A binder for this site on a (2Fe-2S)-binding protein from a Bacteroidota bacterium had a mixed surface to cover: positively charged side chains, a greasy C-terminal tail, and backbone groups available for hydrogen bonding. The starting design, a 94-residue minibinder, met it mainly with its second helix. All structures and binding outcomes here were computed, and none was measured.

Target sequence: MFFKTEVRWYRIYASAEEARARIPLNKAEAITVGGKKICIAHTSEGLFAIQDKCPHNGFSLSQGVCTEDNAIVCPLHRYRFDLRTGRAKSGLGDAGRVYPVESRDDGVYLGMEYTKFSLF

Starting design: NLLLRHLRILIRITRRLVRMLQPRLRYYQRRRQQRQQRRQQRRQQGQQQQQQQQQNDEEAEDEADLDAIDLLEQIIEQLQKLMRMMRRYIRAHA

Here is the predicted structure of the unmutated complex.
């Protein structure tokens, strides 16, 4: 098969400790990964990644705050998006794209699906 | 030798395909860069709050262009690898 969906892993922080130092609990920061703006959220459940552009209005989600139900709140219209699924908590509207985050011995990694083309 | 003759033909076809794809890759790269430059100029001119929908559309176009760029780069790289392998085989058996 010449085309496959695979995951490209990017190291986004040197350690979980660095990530927690940069992102206070219930806050987020925007970073660029693979040319895309990603919101990295720090909740009591860990680190989560969602597209930075709010699906409703395009405002930066990293300017918002996290809630106890593991969502990020867009600061403009207060829409809430689940950080595991990207779905709006209202159940209506577009979902935000989420990305897996893994803490490993040598850093924190973000996974990004891509189309892999290979002849070999 | 029949195999070597076919390999030389395939190299020419593959080279032409790479030469057709490279301008398409550059087109997507330039298009994305131009959108980014326009947004940067708007910020420098203090027009950041205007046209929120236009900025949202441009960022979506940037992400789609990134996906196209990534795939084209992979295809070109794989075709170039194929040509290197075919040339190595010809040198070893000619």
């Amino acid at each position: 098969m010449f085309f496959k969906t695979e995951v490209r892993w990017y190291r986004i922080y040197a350690s979980a400790e660095e990530a927690r130092a940069r992102i206070p609990l219930n806050k987020a920061e925007a970073i660029t990964v693979g040319g895309k703006k990603i919101c990295i959220a720090h909740t009591s459940e860990g680190l989560f990644a969602i597209q930075d552009k709010c699906p409703h209005n395009g405002f930066s989600l990293s300017q918002g705050v996290c809630t106890e139900d593991n969502a990020i709140v867009c600061p403009l219209h207060r829409y809430r998006f689940d950080l595991r699924t990207g779905r709006a908590k209202s159940g209506l509207g577009d979902a935000g794209r989420v990305y897996p985050v893994e803490s490993r011995d040598d850093g924190v990694y973000l996974g990004m699906e891509y189309t892999k083309f290979s002849l070999f | 030798n029949l195999l070597l003759r076919h390999l030389r033909i395939l190299i020419r076809i593959t080279r032409r395909l790479v030469r057709m794809l490279q301008p398409r890759l550059r087109y997507y790269q330039r298009r994305r860069q131009q959108r980014q430059q326009r947004r940067q100029q708007r910020r420098q001119q203090g027009q950041q709050q205007q046209q929120q929908q236009q900025q949202n559309d441009e960022e979506a176009e940037d992400e789609a262009d990134l996906d196209a760029i990534d795939l084209l780069e992979q295809i070109i790289e794989q075709l170039q690898k194929l040509m290197r392998m075919m040339r190595r085989y010809i040198r070893a058996h000619a």

Each round was compared with the parent sequence, the best design up to that point. Substitutions were always in the binder, and in its second helix unless noted.

## Round 1: Q52L and Q74E

The Q52L/Q74E variant was predicted to bind far less tightly than the parent sequence, and no reliable complex emerged. Gln52 had only grazed target Gly58, whereas Gln74 had hydrogen-bonded to the backbone of target Thr115 and Phe117. Glutamate lacks the amide hydrogen-bond donor, a plausible cause, though the substitutions were not separated.

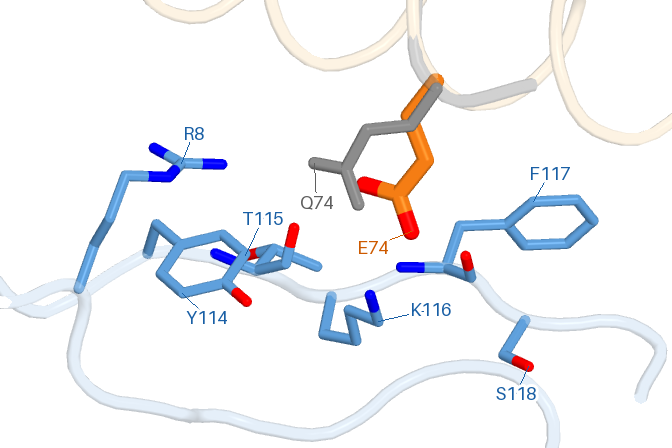
Q74E laid onto the earlier pose near target Thr115 and Phe117, with the old side chain gray, the new one orange and target residues blue. These views use one predicted model apiece and draw its polar contacts as dashes; the description keeps to bonds found in a majority of the models.

## Round 2: R32H and M85F

R32H with M85F left predicted affinity about level. Arg32, in the first helix, had brushed target Gly35, and Met85 had rested against target Phe120. Neither replacement kept a steady contact, suggesting that these interactions contributed little.

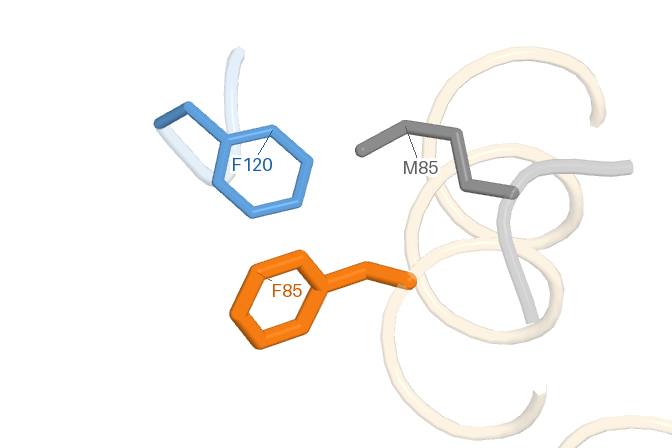
M85F beside target Phe120.

## Round 3: E63D and L71F

With E63D and L71F, expected affinity fell sharply, and the binder's placement became uncertain. Glu63 had lain against target Lys36, and Leu71 against target Phe3. Aspartate keeps the charge but shortens the reach, while phenylalanine adds bulk; either could have spoiled the fit.

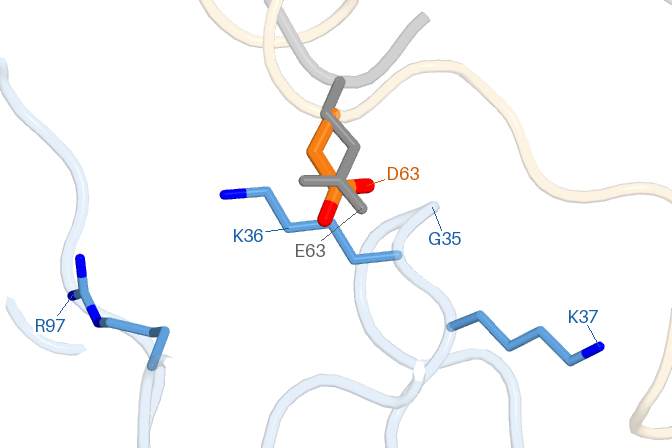
E63D near target Gly35, Lys36 and Lys37.

## Round 4: Q78W

Taken alone, Q78W seemed likely to bind about as tightly as the parent sequence. Gln78 had touched target Phe117, Ser118 and Leu119 and hydrogen-bonded to the Leu119 backbone. Tryptophan bonded to the Phe117 backbone instead and extended to Phe120, which binder Lys81 and Leu82 no longer touched. The gains and losses may have cancelled.

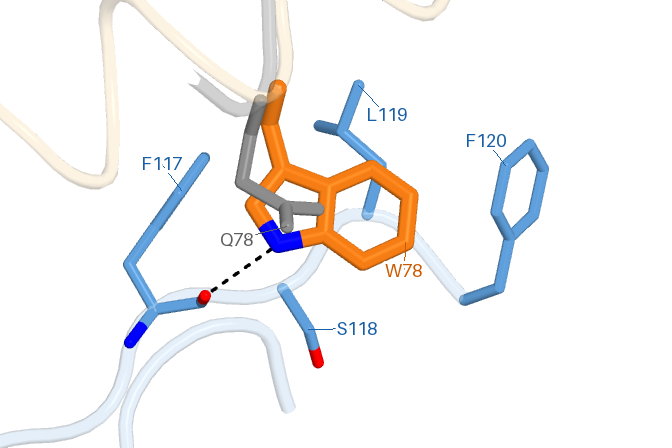
Q78W along target Phe117 to Phe120.

## Round 5: D70N and L71E

D70N with L71E brought a large predicted loss of affinity and no dependable binding position. Asp70 had formed a salt bridge with target Arg8, which neutral asparagine cannot do, and glutamate put a charge where Leu71 had met target Phe3. This round could not apportion the loss.

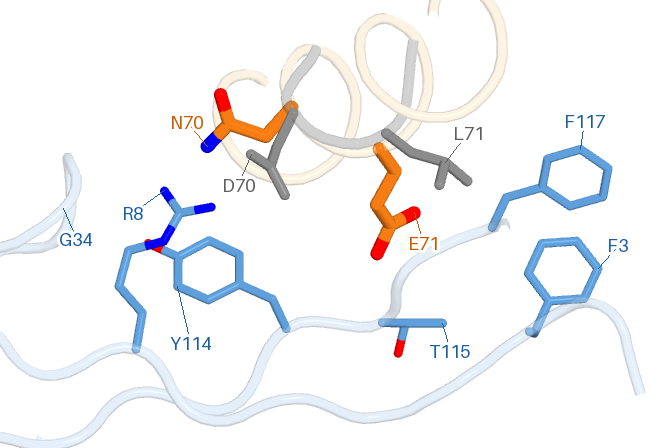
D70N and L71E near target Arg8 and Phe3.

## Round 6: Q52Y

After Q52Y, modelled affinity stayed roughly put. Where glutamine had skimmed target Gly58, the larger tyrosine settled against target Phe59 and Leu76. The contacts did not explain why this added hydrophobic packing brought no benefit.

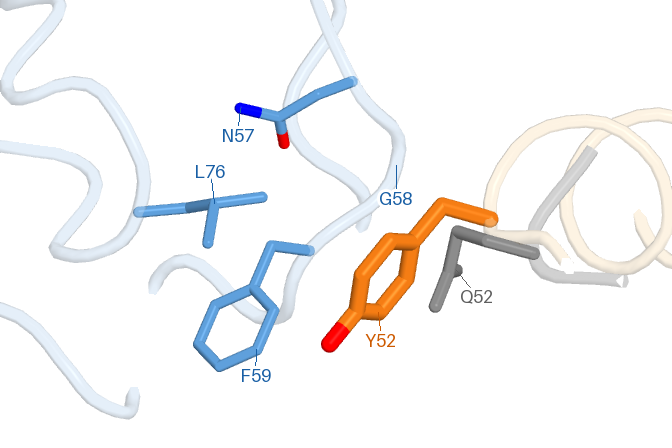
Q52Y near target Gly58, Phe59 and Leu76.

## Round 7: N56H and I75Y

The N56H/I75Y variant was expected to bind less tightly than the parent sequence. Asn56 had touched target Lys53, while histidine met Ser60 instead. Tyr75 kept isoleucine's contact with target Phe117 and added Phe3. The rings may have shifted the helix unfavorably, but neither was tried alone.

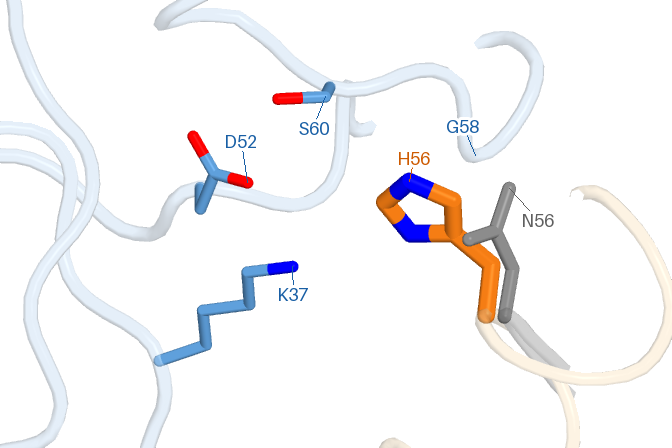
N56H near target Gly58 and Ser60, with the old binder laid onto the new pose.

## Round 8: E63I

E63I produced a steep drop in predicted affinity, leaving no trustworthy complex. Glu63 had run alongside target Lys36, and isoleucine is shorter, branched and uncharged. Together with round 3, this suggested that the position needed glutamate's length as well as its charge, although aspartate had not been tested by itself.

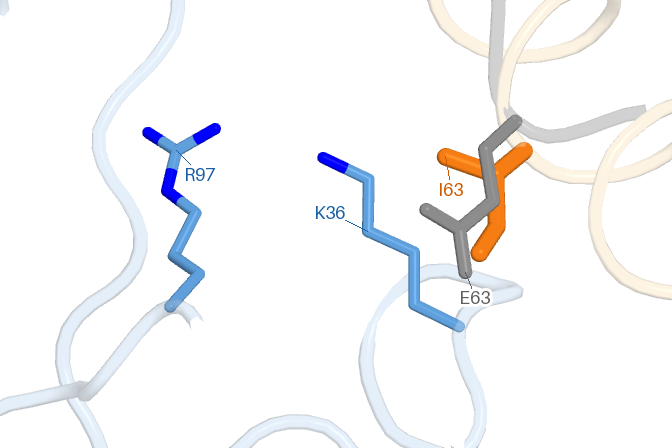
E63I near target Lys36 and Arg97.

## Round 9: E61A and L79F

With E61A and L79F, computed affinity increased, and the variant became the parent sequence. Position 61 had no steady target contact before or after. Leu79 had scarcely reached target Leu119, whereas the larger phenylalanine sat against it. Better hydrophobic packing was a likely reason, though alanine's preference for helices could also have helped.

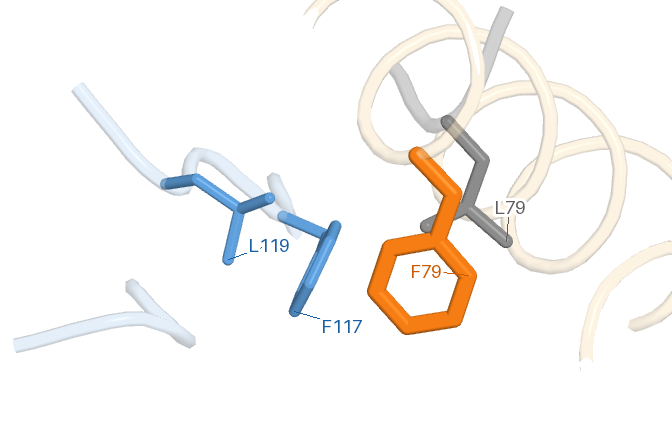
L79F beside target Phe117 and Leu119.

## Round 10: L71E

By itself, L71E was predicted to weaken binding greatly, and the complex could not be modelled with confidence. Leucine had given target Phe3 a nonpolar partner, and a carboxylate there was probably costly to strip of water. This substitution could therefore have accounted for round 5, leaving the effect of D70N unknown.

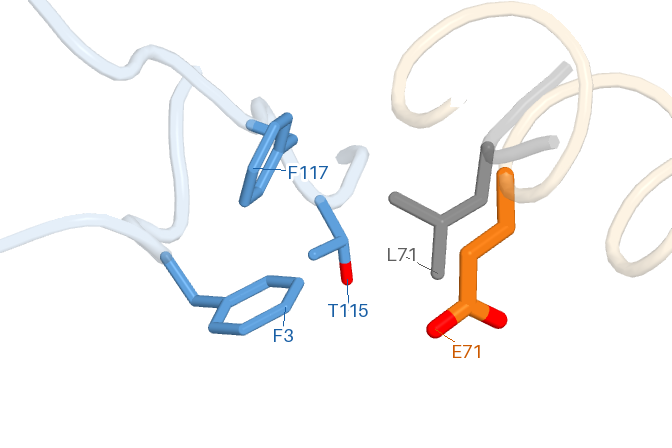
L71E laid onto the earlier pose near target Phe3, Thr115 and Phe117.

## Round 11: A60D and L66A

A60D with L66A gave a predicted gain in affinity, and both were carried forward. Ala60 had made only a glancing contact with target Lys53; aspartate formed a salt bridge with it. Leu66 had pressed against target Gly35, while alanine just brushed Gly34 and Gly35. The charge pair offered a ready explanation, but relief of crowding at the glycines was also possible.

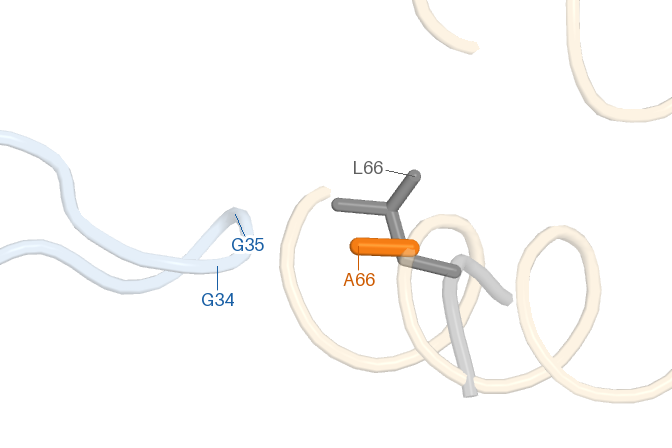
L66A beside target Gly34 and Gly35.

## Round 12: Q78H and F79L

Under Q78H and F79L, expected affinity decreased. His78 hydrogen-bonded to the backbone of target Phe117 and touched Phe117 and Ser118, but gave up glutamine's hold on Leu119. The restored Leu79 hardly reached Leu119, and binder Leu82 lost it too. Uncovering that leucine probably outweighed a new hydrogen bond from binder Glu63 to the target Lys37 backbone, though neither substitution could be singled out.

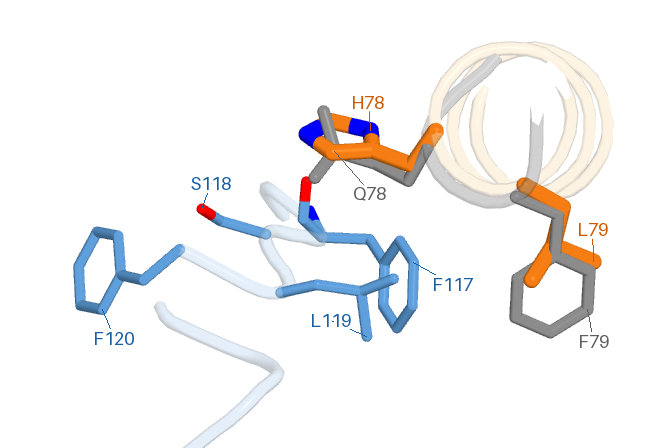
Q78H and F79L along target Phe117 to Phe120.

## Round 13: D67N and L82F

The D67N/L82F variant was modelled as binding about as tightly as the parent sequence. Asn67 lost aspartate's salt bridge to target Lys36, and Phe82 met target Leu119 and Phe120 more loosely than leucine had. Other binder residues may have compensated: Glu63 took over the salt bridge, Asn56 hydrogen-bonded to the target Gly58 backbone, and Phe79 reached target Phe117.

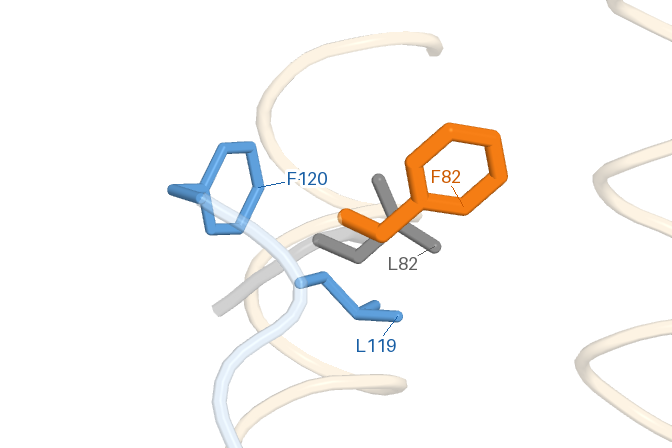
L82F beside target Leu119 and Phe120.

## Round 14: I75M

I75M raised predicted affinity and entered the parent sequence. Both side chains lay against target Phe117, but with methionine present, binder Phe79 also reached that ring and Glu63 hydrogen-bonded to the target Lys37 backbone. A flexible, unbranched side chain may have let the helix seat better than isoleucine or the tyrosine of round 7 allowed. Both added contacts had appeared earlier without a gain, so they were an incomplete explanation.

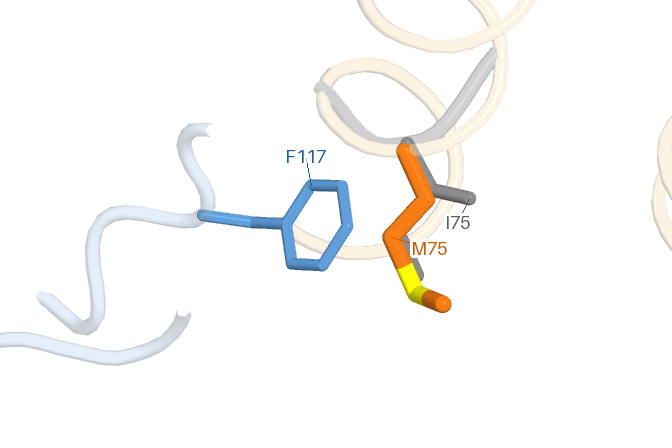
I75M against target Phe117.

## Round 15: Q78M

With Q78M, modelled affinity went down. Methionine still touched target Phe117 and Leu119, but lost Ser118 and the backbone hydrogen bond. Binder Leu82 also left Leu119, while Gln74 gained contact with target Tyr114. Glutamine, tryptophan and histidine could each donate a hydrogen bond here, and methionine's inability to do so probably mattered.

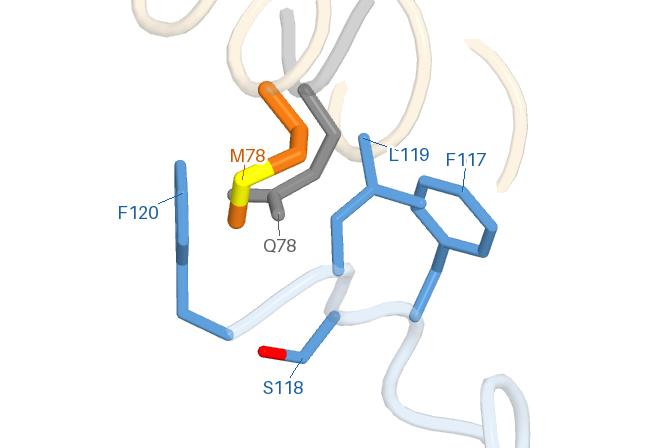
Q78M along target Phe117 to Phe120.

## Round 16: Q78N

The Q78N variant was expected to bind roughly as tightly as the parent sequence. The shorter asparagine lost target Ser118 but touched Phe117 and Leu119 and hydrogen-bonded to the backbone of both. This supported the inference that position 78 benefited from a donor combined with coverage of Leu119.

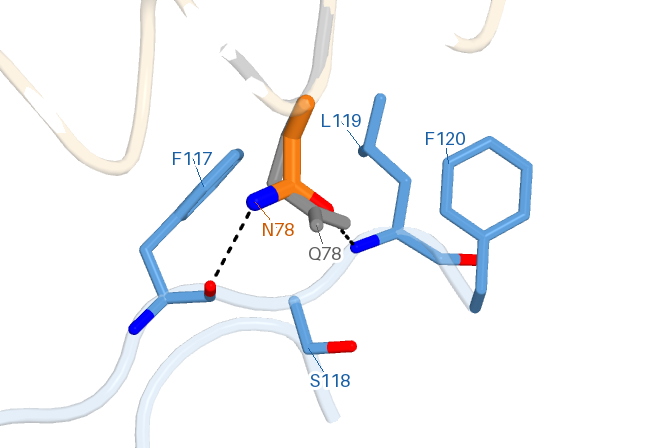
Q78N along target Phe117 to Phe120.

## The final design and the target's preferences

The best design came from round 14 and carried A60D, E61A, L66A, I75M and L79F. Its complex was modelled with confidence, and it was predicted to bind far better than the starting design.

Final sequence: NLLLRHLRILIRITRRLVRMLQPRLRYYQRRRQQRQQRRQQRRQQGQQQQQQQQQNDEEDADEADADAIDLLEQMIEQFQKLMRMMRRYIRAHA

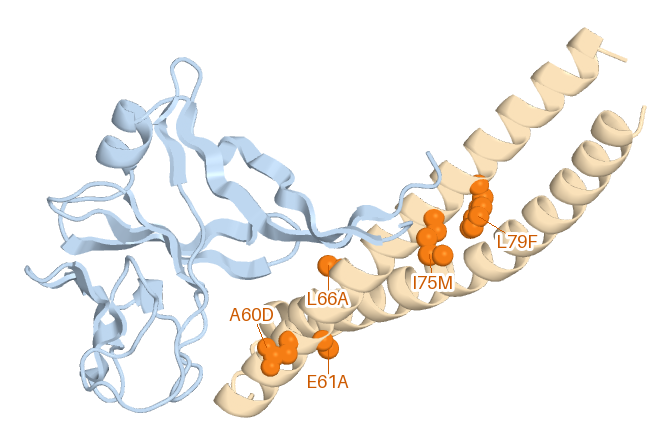
The whole final complex, with the target pale blue, the binder pale orange and side chains that differ from the start as orange spheres.

The predictions favored a helix that offered acidic side chains to the target's basic residues. In the final model, binder Glu59, Asp60, Asp67 and Asp70 paired with target Lys37, Lys53, Lys36 and Arg8, respectively. Binder Glu63, lying along Lys36 and bonding to the Lys37 backbone, was especially sensitive, whereas the charge at 67 could be given up in a variant where Glu63 took over.

Farther along, the predictions favored nonpolar side chains: binder Leu71 against target Phe3, flexible Met75 against Phe117, and Phe79 across Phe117 and Leu119. Among these sat the hydrogen-bond donors Gln74 and Gln78, which engaged the backbone of the target's tail; asparagine or tryptophan also served at 78. Contacts with target Phe120 appeared more forgiving, and extra bulk at binder position 52 earned nothing.

The clearest changes to avoid, as predicted, were a negative charge at binder position 71, a branched hydrophobe in place of Glu63, and loss of the donor at 78. Paired substitutions also cautioned, less firmly, against glutamate at 74 and against leaving target Leu119 uncovered.